# Mutating a nanobody against a bacterial recombinase

The target was a bacterial resolvase/invertase-type recombinase catalytic domain-containing protein.

Target sequence: MRKRRNGNAGPPPETRRCAIYTRKSTSIGLDQDFNTLDAQRESCERYIKSQAHDGWKLIKEQYDDGGFTGANLERPAFQRLLADIEAGKIDIVVVNEVDRLSRSLLDFAQVMDRFNQAGTAFISVTQNALLKKK

Starting nanobody, numbered sequentially rather than by an antibody scheme: QVQLVESGGGLVQAGGSLRLSCAASGSIGSIQVNGWYRQAPGKQRELVAVINKAGSANYADSVEGRSTISSDNAKNTVYLQLSSLKPEDTAVYYCNALILDERRPGILELYWGQGTQVTVSS

Predicted complex (target, then binder):
């Protein structure tokens, strides 16, 4: 981690504990979701590594929901993620795109409020890439 | 930096109406979702209504049929129209905005206003 000596900033940023959440719906024969859980994870891992200068570190726990819809929150790994967030174990949640987290506007708003109350930030890699170009 | 400022609160009699406004200023970026929440004394903050960029709106059961959320993109302002007000609607009303931060690595950040008091007398 590189620091500037000439009086600009204080100590290096504290470690930010990052969790990746992935989800893929079930489809038989005609699945149009081309992003595997592994591809989603790799994308999120690259993003987290690119932020190492800000103290981002991927935690060991994995939160993967293969075969689950985004239309509700009844997903085992997502429920474990929420419990760990509310226990204060996670600083940043990273997903490949927003609809991995939820496809319900009310659920999304309430989840974002729960993250905010726990001090946990939320990152979508796909939207982040688009914003960087502006 | 984004600032959200609520206005339009006040004292109103039961059965009355109010229109709350939430004006956004500063580095607004790309607002993805606007929401209205309320917190009565001694209670937890609760969701009232949300609206996304496409104009799709959703409401909590407690206010469905009595409220309308809308946006005016030209003014960067979101409104909450409340009607048929009841004493149990008495609360501080907060707006928020979920915004994509253009300067940081695409973080979705939640910004809150400071609130506006609505008091419904019986």
């Amino acid at each position: 981690m590189r620091k500037r000596r000439n009086g600009n900033a204080g100590p290096p940023p504290e470690t930010r504990r990052c969790a990746i959440y992935t989800r893929k719906s079930t489809s038989i024969g005609l699945d149009q979701d081309f992003n595997t859980l592994d591809a989603q994870r790799e994308s999120c891992e690259r993003y987290i590594k690119s932020q190492a200068h800000d103290g981002w570190k991927l935690i060991k726990e994995q939160y993967d929901d293969g075969g689950f819809t985004g239309a509700n929150l009844e997903r085992p790994a997502f429920q474990r993620l929420l419990a760990d967030i509310e226990a204060g174990k996670i600083d940043i949640v990273v997903v490949n795109e927003v609809d991995r987290l939820s496809r319900s506007l009310l659920d999304f708003a309430q989840v974002m409020d729960r993250f905010n109350q726990a001090g946990t930030a939320f990152i979508s890699v796909t939207q982040n890439a688009l914003l960087k170009k502006k | 930096q984004v600032q959200l400022v609520e206005s339009g609160g006040g004292l109103v009699q039961a059965g009355g109406s109010l229109r709350l406004s939430c004006a956004a200023s500063g580095s607004i970026g790309s607002i993805q979702v606007n929401g209205w929440y309320r917190q009565a004394p001694g209670k937890q903050r609760e969701l009232v209504a949300v609206i996304n960029k496409a104009g799709s709106a959703n409401y909590a059961d407690s206010v469905e049929g009595r409220s309308t959320i809308s946006s005016d993109n030209a003014k960067n302002t979101v409104y909450l129209q409340l009607s048929s007000l009841k004493p149990e609607d008495t609360a501080v009303y907060y707006c928020n905005a979920l915004i994509l931060d253009e300067r940081r690595p695409g973080i979705l950040e939640l910004y809150w206003g400071q609130g506006t008091q609505v008091t419904v007398s019986s």

All structures and effects described here were predicted by computation, and none was checked by experiment.

## CDR2 and the CDR3 backbone

The first variant, N52D in CDR2, was predicted to bind about as well as the starting design. Asparagine and aspartate are similar in size, and both rested against target L105. The added charge found no partner, and the starting design remained the baseline.

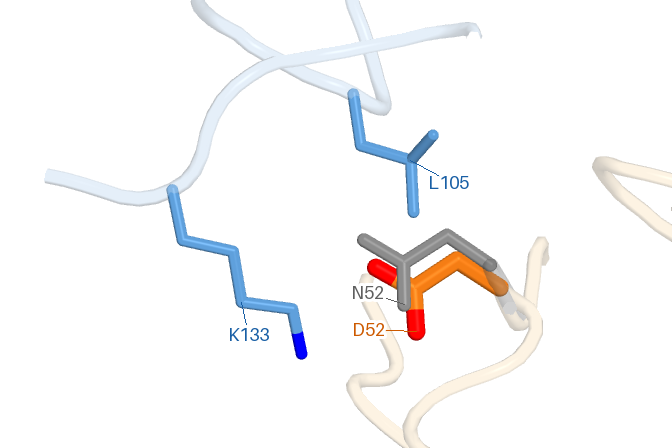
Binder mutation N52D beside target L105 and K133, with the old side chain in gray, the new one in orange and target residues in blue. Dashes in these pictures mark polar contacts in a single prediction; the text goes by what most predictions agree on, which may be fewer bonds.

A variant combining S56I in CDR2 with G106R in CDR3 was predicted to bind better. Binder position 56 only grazed the target before and after. G106 had merely brushed target I123 and S124, whereas R106 formed a main-chain hydrogen bond with the target strand at S124, bonded to the backbone of V125 and packed against both. This firmer attachment was the likelier source of the gain, although neither mutation was tested alone. Both entered the baseline.

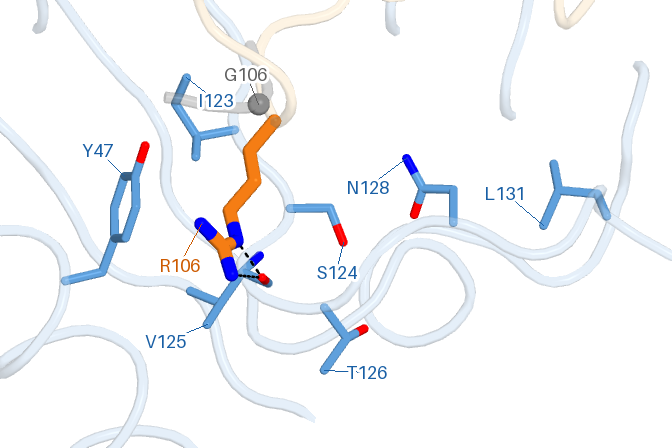
Binder mutation G106R with target residues including I123, S124 and V125.

With A54K in CDR2, the nanobody was predicted to bind worse, so alanine was retained. Neither side chain made a lasting contact with the target. Binder R106 lost its contacts with target V125, but nothing at position 54 explained why.

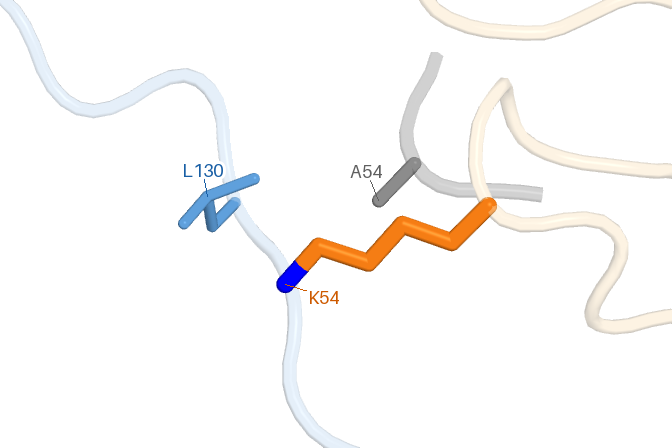
Binder mutation A54K shown with target L130.

## CDR3 against the target's helix and strands

The CDR3 pair L98S and L110F gave a variant predicted to bind far worse. Binder L98 had lain against F108 and M112 on a target helix, and the small, polar serine held neither. Binder F110 kept the leucine's contacts with target M112 and N116, which pointed to lost hydrophobic packing at position 98 as the more probable cause. The pair was discarded.

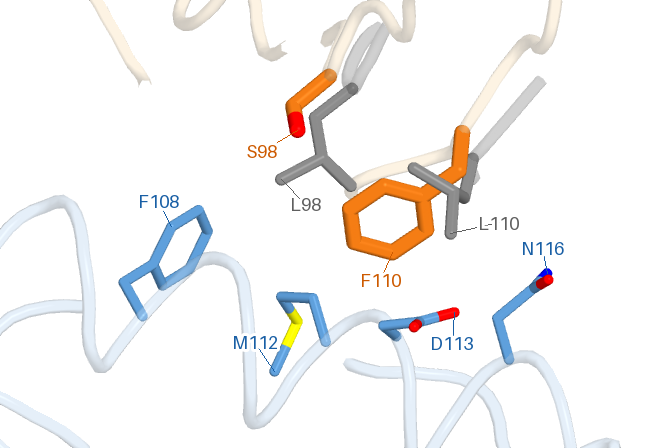
Binder mutations L98S and L110F with target F108, M112, D113 and N116.

Predicted binding was better when R106H and I107M were made together in CDR3. Binder H106 preserved the hydrogen bonds to target S124 and V125, added another to the S124 backbone and leaned against target Y47. Where binder I107 had touched only target I123, the longer, flexible methionine also reached W56 and A121. Nearby, binder R104 gained a hydrogen bond to target Q51, a salt bridge with D54 and packing against W56. The loop appeared to fit a broader surface, and both mutations were carried forward.

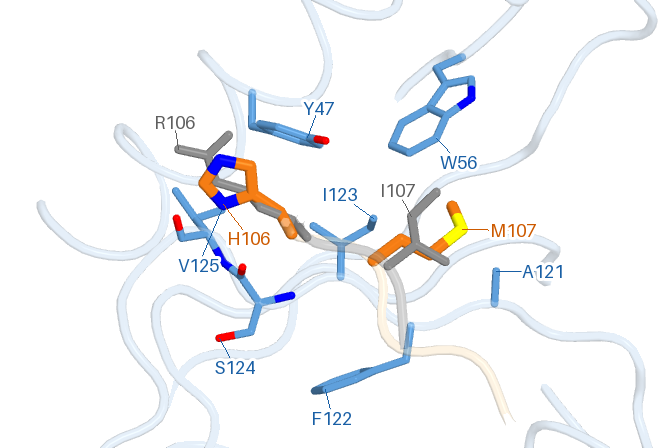
Binder mutations R106H and I107M with target Y47, W56 and A121 through V125.

## The surroundings of target L105 and L106

N58E in CDR2 left predicted binding essentially unchanged. The asparagine had simply touched target L106. Glutamate formed hydrogen bonds to the backbone of target L105 and L106 and a salt bridge with K133, and packed against these residues too. A charged group must shed water to make such bonds, a cost that may have cancelled their benefit. The baseline kept N58.

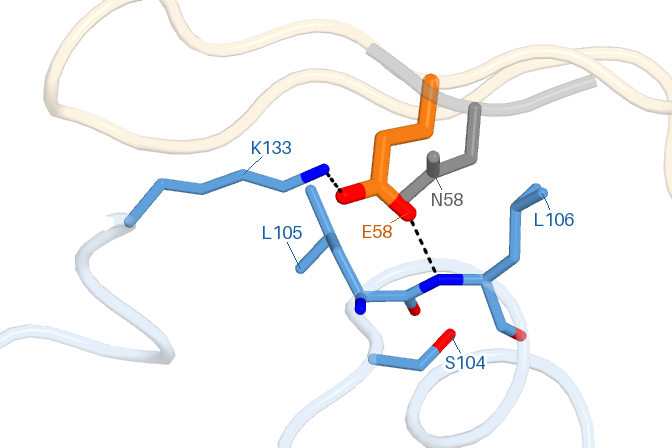
Binder mutation N58E with target S104, L105, L106 and K133.

The variant carrying Q32I in CDR1 and N58V in CDR2 was predicted to bind far worse and was dropped. In the baseline, binder Q32 had contacted target L131, and binder N58 had contacted target L106. Both polar amides became branched, nonpolar side chains, but the variant could not be placed reliably on the target, so the loss could not be traced to particular contacts.

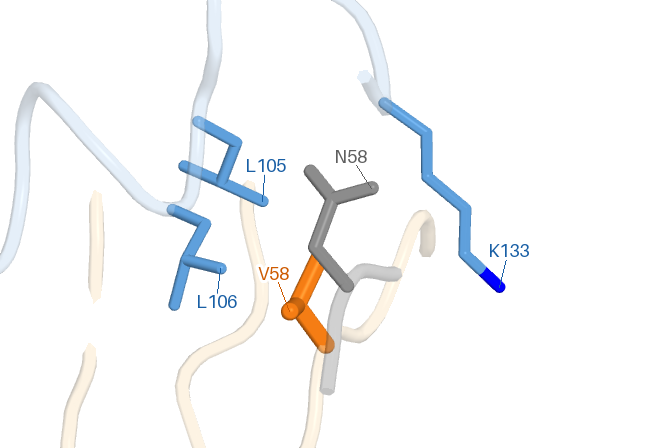
Binder mutation N58V with target L105, L106 and K133.

Pairing I56M in CDR2 with L100G in CDR3 made no clear difference to predicted binding. Methionine settled against target L105 and K133, which isoleucine had only skimmed, while binder H106 lost its contact with target Y47. Binder position 100 had no stable partner as either leucine or glycine, suggesting that its side chain mattered little. Neither mutation was kept.

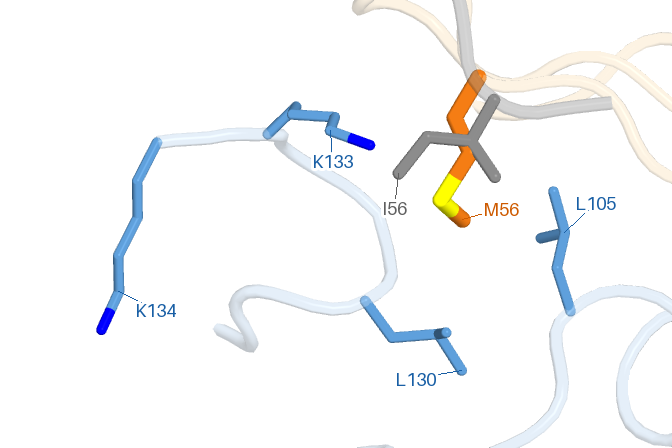
Binder mutation I56M with target L105, L130, K133 and K134.

## The leucines of CDR3

With L98A and L110I, the nanobody was predicted to bind much worse than the baseline. Alanine, like serine before it, lost the contacts with target F108 and M112. The side chain at binder position 110 moved from target N116 to M112, and binder H106 lost its hydrogen bonds to target S124. Since alanine is nonpolar, the result suggested that position 98 needed bulk, although position 110 had changed in both variants. Both leucines stayed.

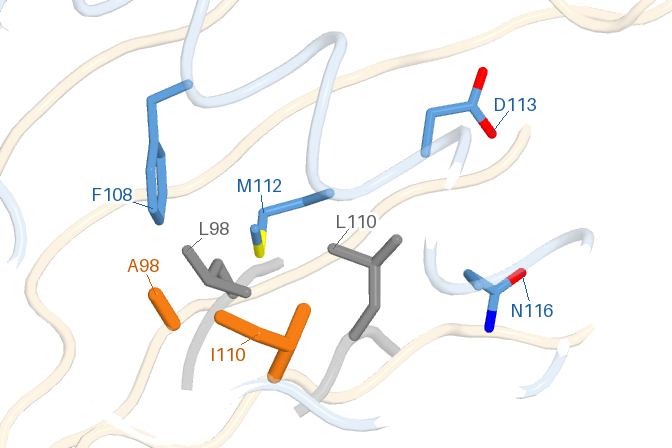
Binder mutations L98A and L110I with target F108, M112, D113 and N116.

The binder variant L108F was predicted to bind better. Leucine had packed against target F122 and shared a main-chain hydrogen bond with it. Phenylalanine kept both interactions and extended to target V98 and L130, so its larger ring probably filled this hydrophobic patch more completely. Elsewhere, binder V33 gained contact with the target's own F108 and binder P105 formed a backbone hydrogen bond to target Q127, while binder R104 let go of target Q51 and W56. As the only mutation, L108F could be credited with the gain, and it joined the baseline.

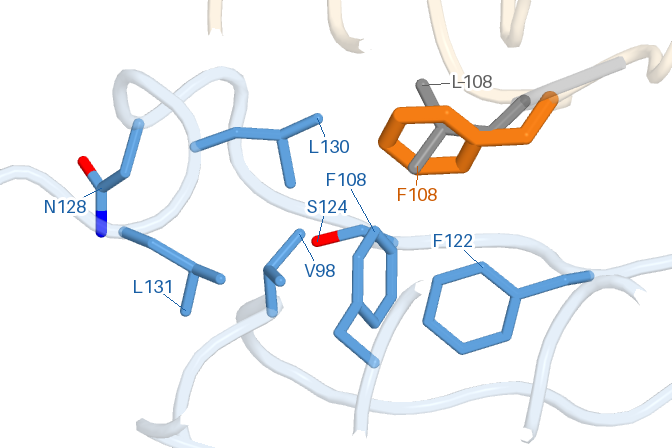
Binder mutation L108F with target residues including V98, F122 and L130.

## Contacts across CDR1, CDR2 and CDR3

V33L in CDR1, together with N58E, was predicted to bind much like the baseline. Binder V33 had touched target L105 and F108, and the longer leucine traded L105 for A109 and L131. Binder E58 again bonded to the backbone of target L105 and L106, and now also to S104, but CDR3 lost its hydrogen bonds to target Q127. The gains and losses seemed to balance, and the baseline stood.

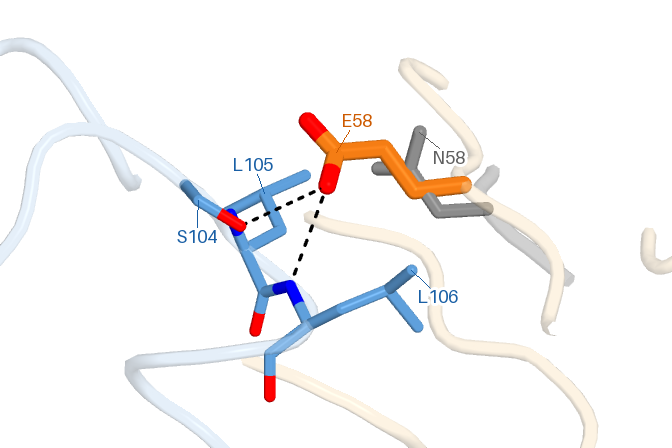
Binder mutation N58E with target S104, L105 and L106.

The CDR3 mutations L98I and H106R produced no appreciable change in predicted binding and were not adopted. Unlike serine or alanine, isoleucine maintained the packing against target F108 and M112, and it added A109, consistent with a need for nonpolar bulk at binder position 98. Arginine kept the main-chain bond with target S124 and the bond to the V125 backbone, though not the histidine's bond to Q127.

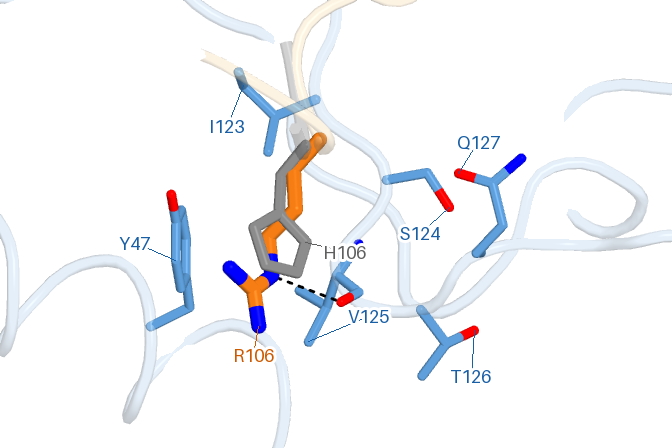
Binder mutation H106R with target Y47 and I123 through Q127.

Far worse binding was predicted for the binder mutations I56E and F108D. Position 56 remained at the fringe, scarcely meeting target L105. Aspartate at position 108 kept the main-chain bond and packing with target F122 but lost V98 and L130. The nanobody also shifted on the target, and its L98 came away from target M112. Placing a short, charged side chain in a hydrophobic patch was the most plausible cause, although I56E could have contributed. Both were rejected.

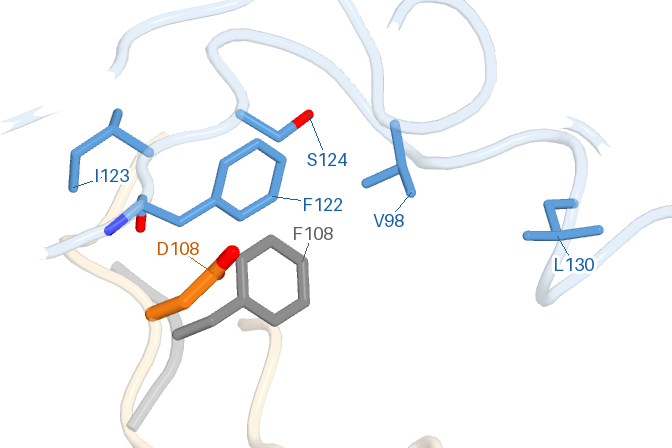
Binder mutation F108D with target V98, F122, I123, S124 and L130.

A variant with N58E and H106R was predicted to bind neither better nor worse. Glutamate once more added hydrogen bonds to the backbone of target L105 and L106, and arginine, like histidine, engaged target Y47, S124 and V125. This tolerance hinted that the earlier gain from R106H and I107M owed more to the methionine, though I107M was never tested alone. The baseline was unchanged.

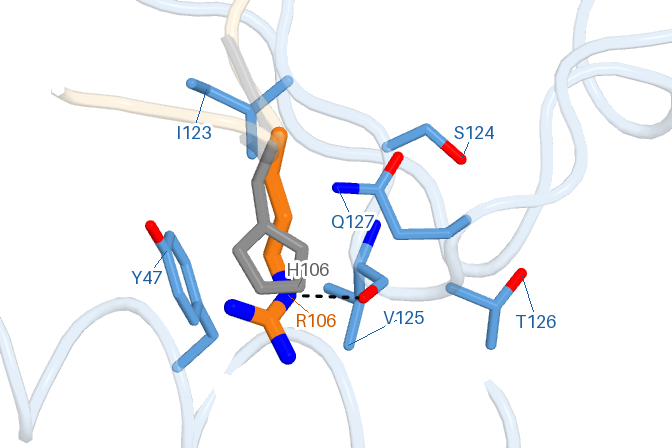
Binder mutation H106R with target residues including Y47, S124 and V125.

Predicted binding also stayed level when L100T was combined with H106R. Binder L100 had only glanced against target Q127, so little was apparently lost when threonine made no steady contact. Arginine again held target S124 and V125, although binder M107 parted from target W56. Neither mutation was carried forward.

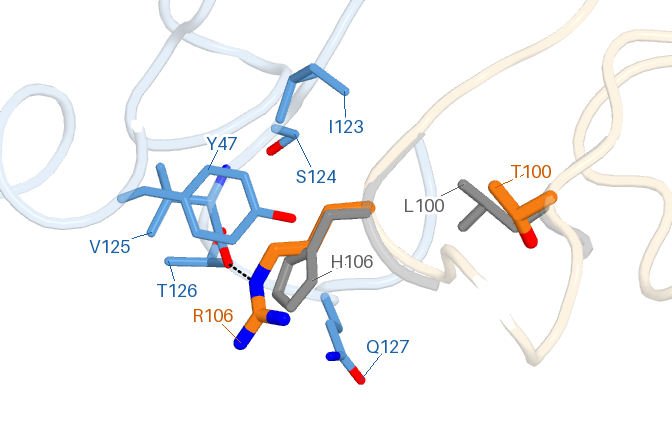
Binder mutations L100T and H106R with target Y47 and I123 through Q127.

Q32D and N58I together were predicted to bind far worse and were set aside. Aspartate lost the contact that binder Q32 had made with target L130, while binder I58 still touched target L106. The nanobody changed position, separating its V50 from target L106 and its L98 from target M112. As in the Q32I and N58V variant, glutamine was removed while a β-branched residue entered position 58, so either mutation or both could have been responsible.

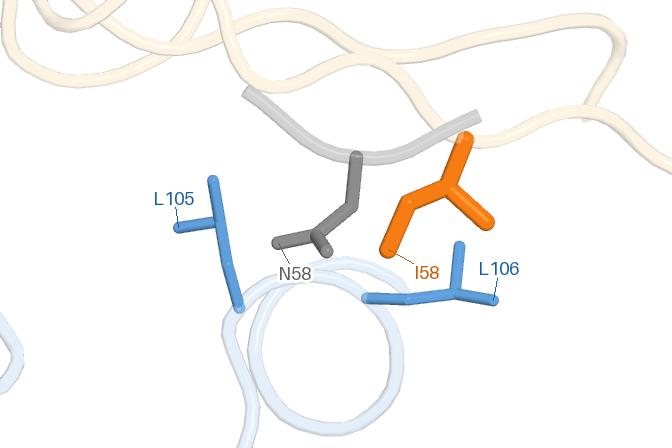
Binder mutation N58I with target L105 and L106.

The combination of V33L and H106R was predicted to bind about as well as the baseline and did not replace it. Binder L33 met target A109 in place of L105 and F108. Binder R106 kept its bond to the backbone of target V125 but lacked the histidine's hydrogen bonds to S124 and Q127 and its packing against Y47. New contacts from binder A54 to target K134 and from binder I56 to target L105 may have compensated.

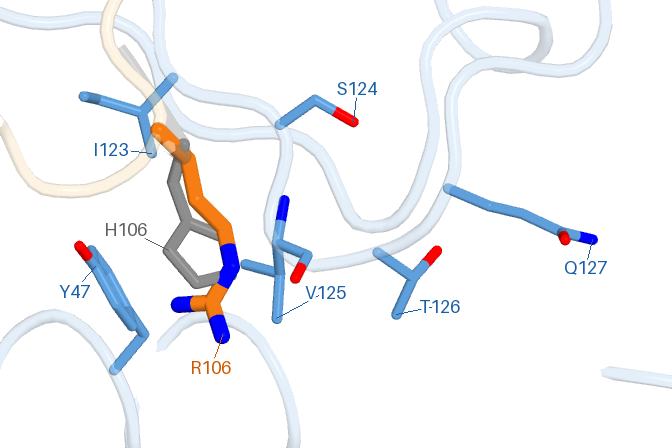
Binder mutation H106R with target residues including Y47, S124, V125 and Q127.

## The interface as a whole

The best design carried S56I, G106H (by way of arginine), I107M and L108F. It was predicted to bind far better than the starting nanobody, and its interface was modelled with confidence.

Final sequence: QVQLVESGGGLVQAGGSLRLSCAASGSIGSIQVNGWYRQAPGKQRELVAVINKAGIANYADSVEGRSTISSDNAKNTVYLQLSSLKPEDTAVYYCNALILDERRPHMFELYWGQGTQVTVSS

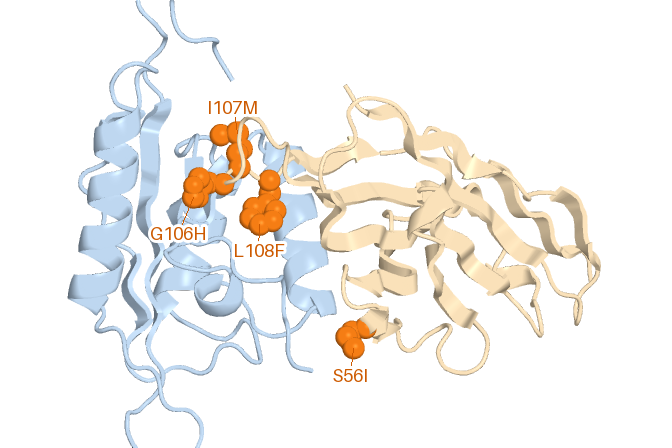
The final complex, with the target in pale blue, the binder in pale orange and side chains that differ from the start as orange spheres.

The predictions favored a CDR3 that paired its backbone with the target strand at F122 and S124 and covered the nonpolar surface around it. Histidine or arginine served at binder position 106, and methionine at 107 reached target W56 and I123. The clearest single preference was for phenylalanine at binder position 108, against target V98, F122 and L130.

On the target helix, the favored designs placed leucine or isoleucine at binder position 98 against target F108 and M112. The final design also retained binder L47 and V50 against target L106, binder L110 against target N116, and the salt bridge from binder R45 to target D113, although none of these was probed individually. Binder positions 33, 52 and 100 tolerated the mutations tried, and the extra hydrogen bonds of E58 brought no predicted advantage.

The predictions argued against lysine at binder position 54 and, more strongly, against three kinds of paired change: shrinking L98 while altering L110, making positions 56 and 108 acidic, and replacing Q32 while putting valine or isoleucine at 58.